Designing a minibinder against a DUF3805 domain

A binder for the DUF3805 domain-containing protein from Flavobacteriaceae faced a mixed chemical problem. The site combined aromatic and aliphatic side chains with polar groups and clusters of acidic residues, and any polar group buried there would need a partner to replace the water it lost.

Target sequence: MRSYTDEKFGFVFFYPNNWILEKENNIISVYNAENGLGALQFSIFYVGNDNQIDLKVELENFLGDYESVEVEMVNNLAYSTFDNNDRTWKYWLFQNGSSLILTSYNCEIEDKGKEDGVINQILNSFIQSSIS

Starting binder: MDVKEAIKEILEELKEELKEAKKEGSSSFFKARKIFDKYMSQLEKLGDDKRIKNIAYIKANRLRHHLIVN

In silico complex, binder last:
Amino acid sequence: MRSYTDEKFGFVFFYPNNWILEKENNIISVYNAENGLGALQFSIFYVGNDNQIDLKVELENFLGDYESVEVEMVNNLAYSTFDNNDRTWKYWLFQNGSSLILTSYNCEIEDKGKEDGVINQILNSFIQSSIS
Amino acid sequence: MDVKEAIKEILEELKEELKEAKKEGSSSFFKARKIFDKYMSQLEKLGDDKRIKNIAYIKANRLRHHLIVN
Repeated sequence: MRSYTDEKFGFVFFYPNNWILEKENNIISVYNAENGLGALQFSIFYVGNDNQIDLKVELENFLGDYESVEVEMVNNLAYSTFDNNDRTWKYWLFQNGSSLILTSYNCEIEDKGKEDGVINQILNSFIQSSIS
Repeated sequence: MDVKEAIKEILEELKEELKEAKKEGSSSFFKARKIFDKYMSQLEKLGDDKRIKNIAYIKANRLRHHLIVN
């Protein structure tokens, strides 16, 4: 696994050696360019020292008024998944220190679940870095 | 028209429409979602090359994330 360290926002996560990481402004994209099915993308928001963020409400606001979209809380993580335009989408929202991290993943519906193991490994490494 | 070139044009049009929605300020998430879905429907019509489509979705979703962040 390779590591990514963001000195500006003070976090670290790990991703596979054969995956690509691209950063453009405050948006990080992680995917397998050769044989990939989808992409994991992070948006980083600077929220300062306010610890009273309603993650469920904030993710609902990001997703807008999708009629069939539900957001659930899993521990300290807001999560949603739905199908749209022949693709499946997953969204996570969590806090890392002074930052709010909006995470998305999408792939074709026929590929649903195929990259979940790797995606969850990357996400867990990111979330664990925020615990301290 | 070449598929890669068609994707490039779709992404440029998406970028411009998202910029206009941001300038108006109101309901930006709802407008951004509708704009995004319109252009993603066009991308789905261009063919079945999974790798090319995945790159196109990465770029399109990056544009939407950029609107949200800024």

The 70-residue binder met the target mainly through its second and third helices. Each candidate was made from the current lead, initially this starting design, and compared with it. All structures and binding outcomes here were predictions from modeled interfaces, not measurements.

1. The first candidate changed N to L at position 61 and R to D at position 62, in helix 3. The asparagine had hydrogen-bonded to target Q41 and S104, and the arginine had formed salt bridges with target E22 and E24. The predicted loss was large, and no reliable pose emerged. Either removing the hydrogen bonds or placing an acid beside acids could have been responsible.

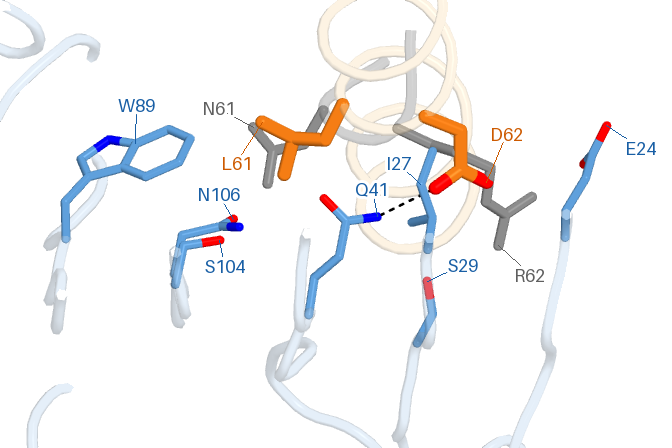
Binder swaps N61L and R62D near target E24, Q41 and S104, with old side chains gray, new ones orange and target residues blue. Each close-up shows one of several predicted models, with close polar atoms joined by dashes; the text goes by what most predictions agree on, which may be fewer bonds.

2. Helix 3 received Y to H at position 57 and I to Q at position 68. The tyrosine had rested on target R87 and W89, the isoleucine on target F45 and F62. The pair was predicted to be neutral and was not kept. Histidine retained the R87 contact, while glutamine lay against F62 and hydrogen-bonded to its backbone, perhaps offsetting lost packing.

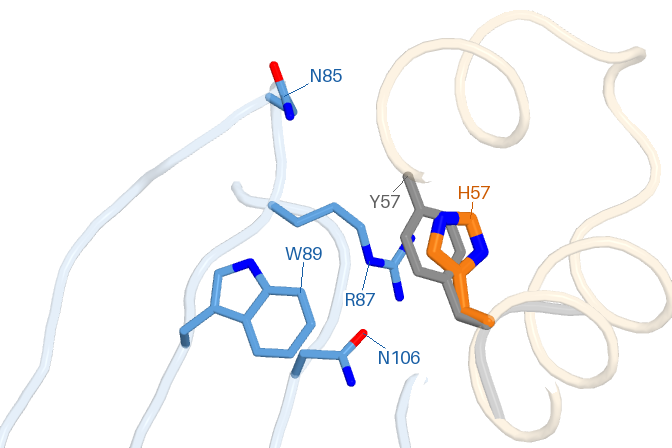
Binder swap Y57H with target R87 and W89.

3. A single swap, I to T at position 55, replaced a side chain that packed against target Y31. Predicted binding was essentially unchanged, and the lead stood. Threonine made no lasting contact, suggesting that this position contributed little.

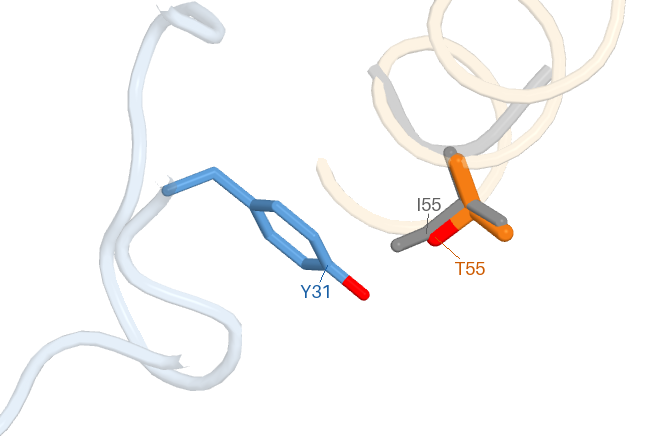
Binder swap I55T with target Y31.

4. Next came D to L at position 37, in helix 2, and R to F at position 64. The aspartate had grazed target Y66, N84 and N85, and the arginine had hydrogen-bonded to target Y91. This candidate was expected to be a weaker binder and could not be placed with confidence. One or both positions may have needed a polar side chain.

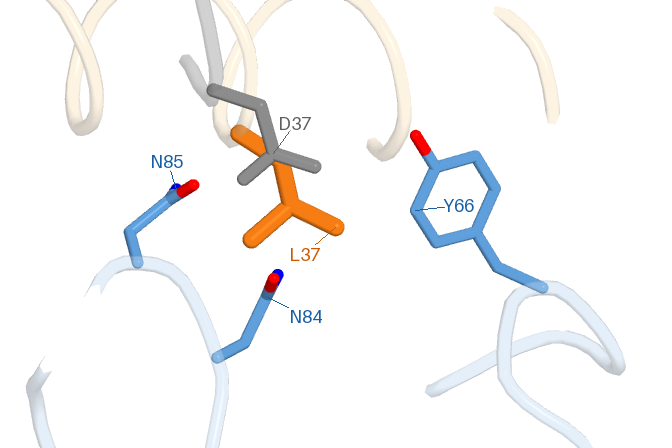
Binder swap D37L with target Y66, N84 and N85.

5. This candidate combined R to F at position 51 with V to A at position 69. The arginine had brushed target A33 and E34, while the valine, in the binder's tail, touched target F45. The computed effect was neutral, so neither swap was retained. Phenylalanine settled on A33, and alanine still reached F45, apparently making the larger valine dispensable.

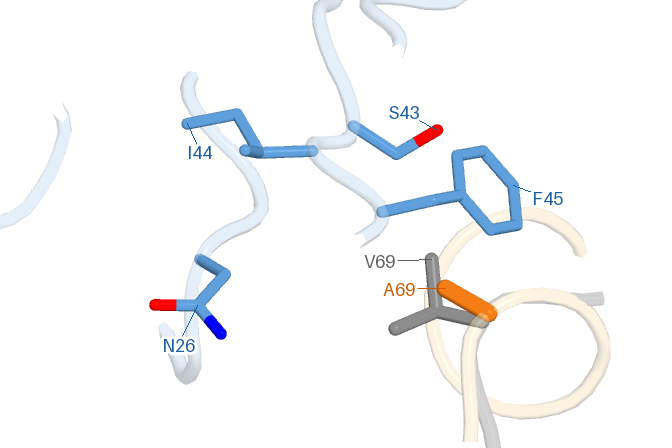
Binder swap V69A with target S43, I44 and F45.

6. The swaps were R to F at position 33, which lay against target Y66, and N to T at position 54, which hydrogen-bonded to the backbone of target G38. The result was a poorer predicted binder. Phenylalanine packed on target Y66 and F82, but threonine only skimmed target L37 and G38. Lost reach at 54 or lost charge at 33 might have outweighed the added packing.

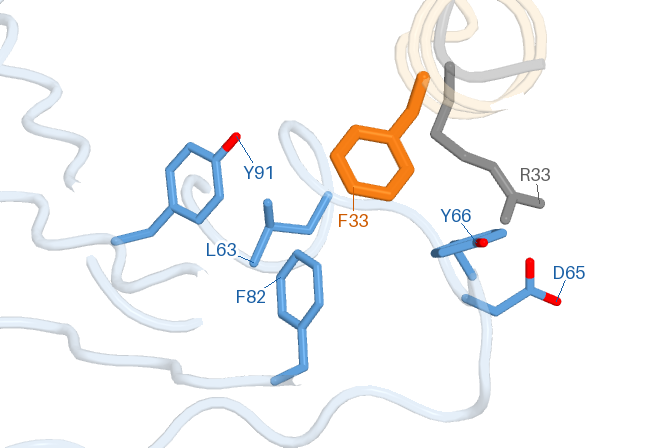
Binder swap R33F with target Y66 and F82.

7. Y to E at position 57 was paired with V to L at position 69, replacing residues that touched target R87 and W89, and target F45, respectively. Together they were predicted to be deleterious, leaving the pose uncertain. Glutamate might have paired with R87, but it lacked the flat ring that tyrosine and histidine offered. Leucine may also have been too bulky.

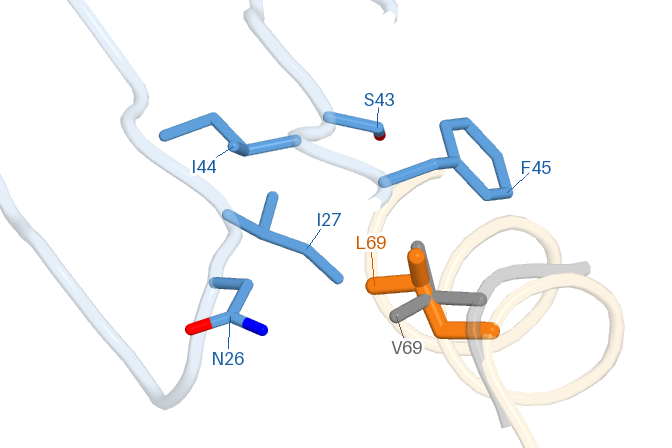
Binder swap V69L with target I27 and F45.

8. The candidate carried K to E at position 50 and N to D at position 54. The lysine had packed on target E108 and made salt bridges with target E110 and D111, while the asparagine bonded to the target's G38 backbone. The pair was computed to be strongly unfavorable, with no dependable pose. Adding negative charge beside an acidic cluster probably caused repulsion.

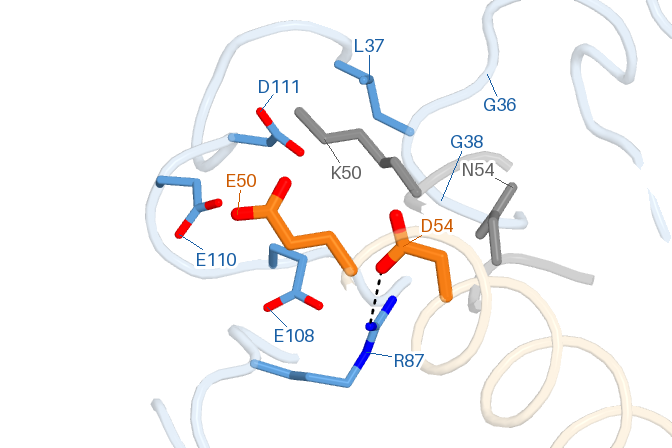
Binder swaps K50E and N54D with target G38, E108, E110 and D111.

9. F to K at position 30, which had no persistent target contact, accompanied N to Q at position 54, the partner of target G38. A predicted gain made this the current lead. Glutamine hydrogen-bonded to the backbones of both N32 and G38 on the target, and lysine lightly touched target G64 and D65. The longer amide or the positive charge near D65 could have helped.

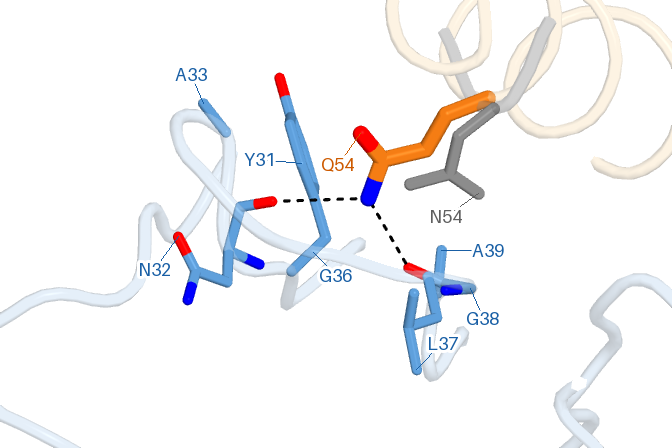
Binder swap N54Q with target N32, G36 and G38.

10. N to S at position 61 shortened a side chain that hydrogen-bonded to target Q41 and S104. The swap was predicted to be beneficial and was carried forward. Serine kept the S104 bond, and binder M40 now packed on target W89. A smaller polar group probably let the helices sit more comfortably against the target.

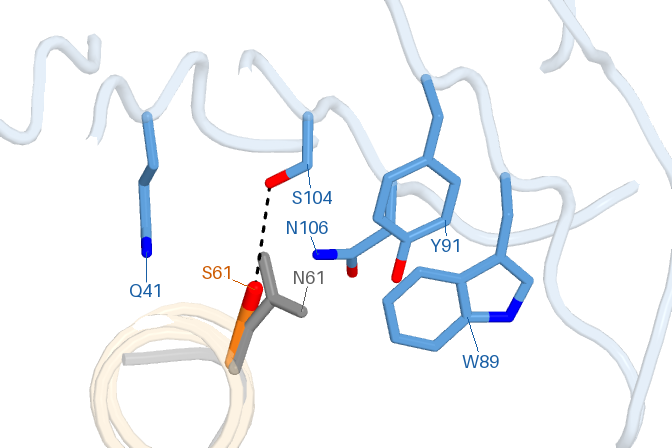
Binder swap N61S with target Q41, W89 and S104.

11. The next swaps were E to S at position 44 and Q to I at position 54. The glutamate, in helix 2, had paired with target R87 while lying near the like-charged target D86, and the glutamine had bonded to the target's backbone. With neither predicted gain nor loss, the lead stayed. Serine scarcely reached target N85, and isoleucine packed on target L37, possibly compensating for the missing hydrogen bonds.

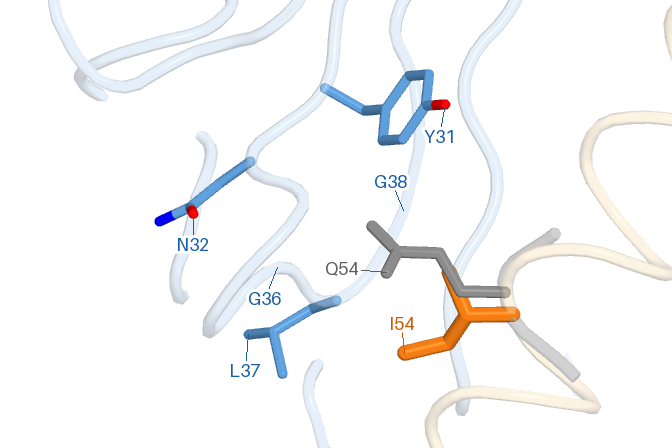
Binder swap Q54I with target N32, L37 and G38.

12. E to Q at position 44 came with R to A at position 64. The glutamate was the partner of target R87, and the arginine by then packed on target F62 and bonded to its backbone. A much weaker binder was expected. Glutamine lay along target N85, D86 and R87 and hydrogen-bonded to target E108, but alanine made no sustained contact. Since serine at 44 had been tolerated, losing R64 seemed the likelier cause.

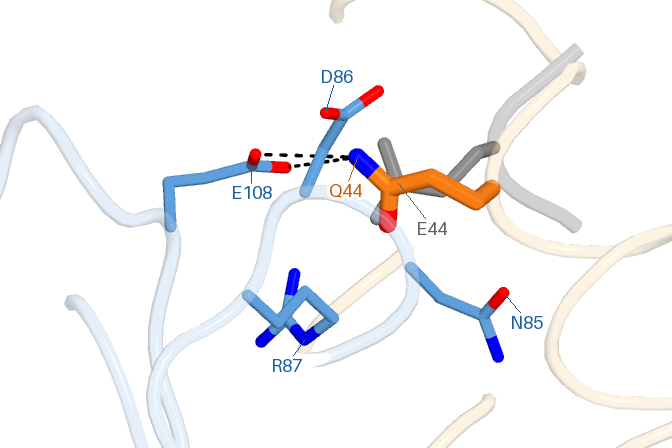
Binder swap E44Q with target N85, D86, R87 and E108.

13. This candidate changed E to A at position 44 and Y to I at position 57, both of which contacted target R87. It was computed to be unfavorable. Alanine only grazed target N85, although isoleucine still packed on R87. As with glutamate at 57, the missing ring may have mattered, but the accompanying swaps prevented a firm conclusion.

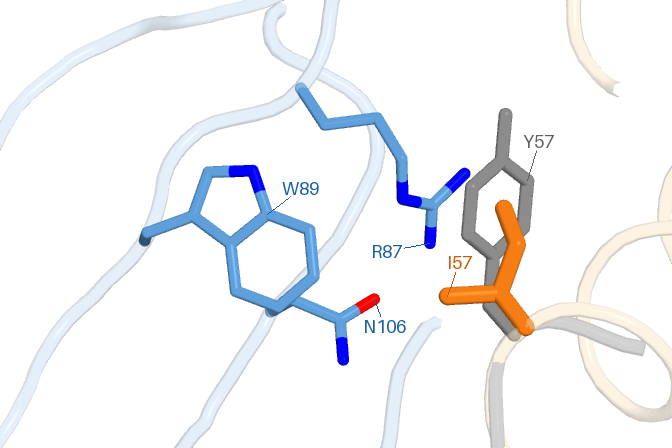
Binder swap Y57I with target R87 and W89.

14. E to D at position 44, beside target D86 and R87, was combined with I to V at position 58, which packed on target Y31 and A39. This was a better predicted binder and became the current lead. Aspartate hardly touched the target. Valine kept Y31 and made a backbone hydrogen bond to target Q41, while binder S61 now packed on target W89. Shorter side chains may have allowed a closer fit, though neither swap was tested alone.

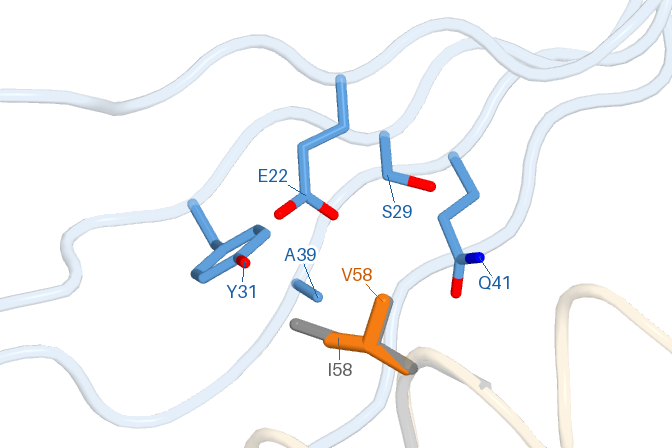
Binder swap I58V with target Y31, A39 and Q41.

15. F to M at position 29 altered a helix 2 residue lying against the target's N61 and F62. It was predicted to be neutral and was not adopted. Methionine preserved those contacts, suggesting that a flexible hydrophobic chain could stand in for the ring.

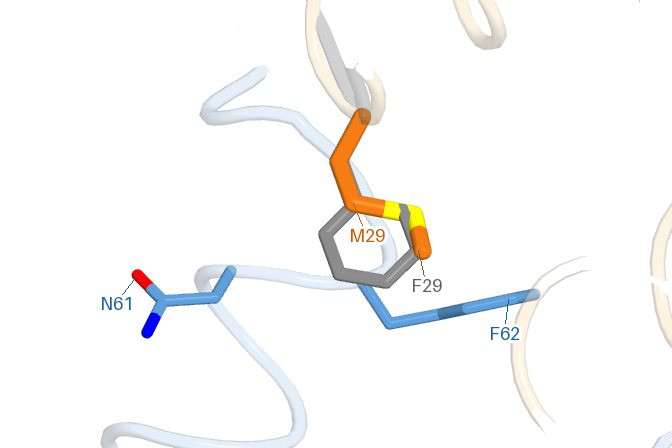
Binder swap F29M with target N61 and F62.

16. H to F at position 66 and V to I at position 69 replaced residues that both rested on target I27. The outcome was a predicted loss. Phenylalanine shifted to target N25 and isoleucine to target F45, while binder H65 lost its packing on target I27 and Q41. Extra bulk may have displaced the end of the helix.

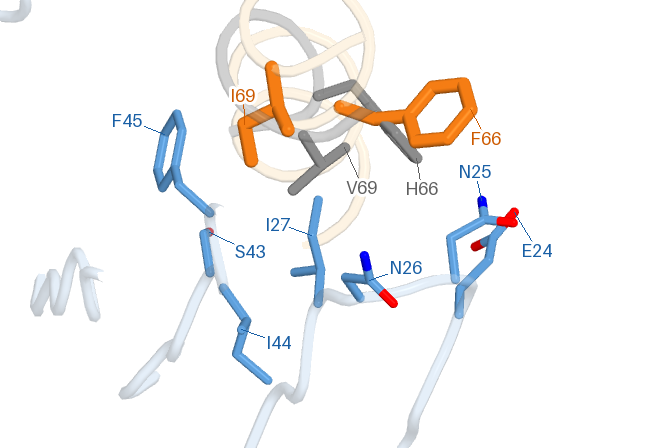
Binder swaps H66F and V69I with target N25, I27 and F45.

17. S to T at position 28, which made no regular target contact, joined F to M at position 29, which touched the target's N61 and F62. The combination was predicted to be strongly deleterious. Threonine remained out of contact, methionine kept only F62, and binder V58 and R64 lost their backbone-mediated hydrogen bonds to the target. Because methionine alone had been neutral, threonine or the pairing was implicated, though the contacts did not explain why.

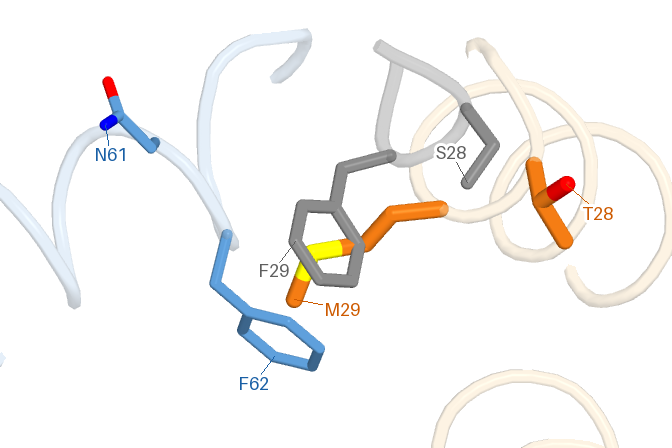
Binder swaps S28T and F29M with target N61 and F62.

Candidate 14 was the best overall, carrying F30K, E44D, N54Q, I58V and N61S. It had a confidently modeled interface and was expected to be a much stronger binder than the starting design.

Final binder: MDVKEAIKEILEELKEELKEAKKEGSSSFKKARKIFDKYMSQLDKLGDDKRIKQIAYVKASRLRHHLIVN

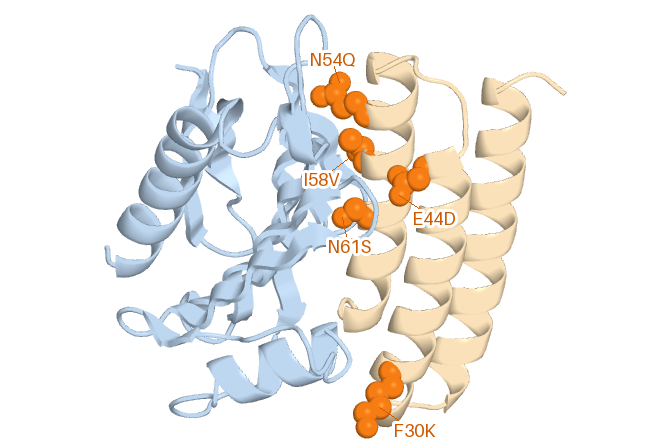
The final complex, with the target pale blue, the binder pale orange and side chains that differ from the start as orange spheres.

The predictions favored a binder whose third helix matched the target's acidic clusters with positive charge: K50 against target E110 and D111, and R62 against target E22 and E24. Between them, the preferred design had a long amide at 54 reaching the target's backbone, an aromatic ring at 57 against target R87 and W89, and a compact hydrophobic residue at 58 on target Y31. A small polar side chain at 61, facing target S104, was the only gain traced to a single swap. Binder R64 and hydrophobic residues at 29 and 68 covered target F62, while binder F36 and H65, never varied, rested on target W89 and on target I27 and L102, respectively.

The predictions argued against acids at binder positions 50 and 62, removal of R64, nonaromatic residues at 57, added bulk at 66 and 69, and threonine at 28. These cautions all came from paired swaps, so each remained an inference.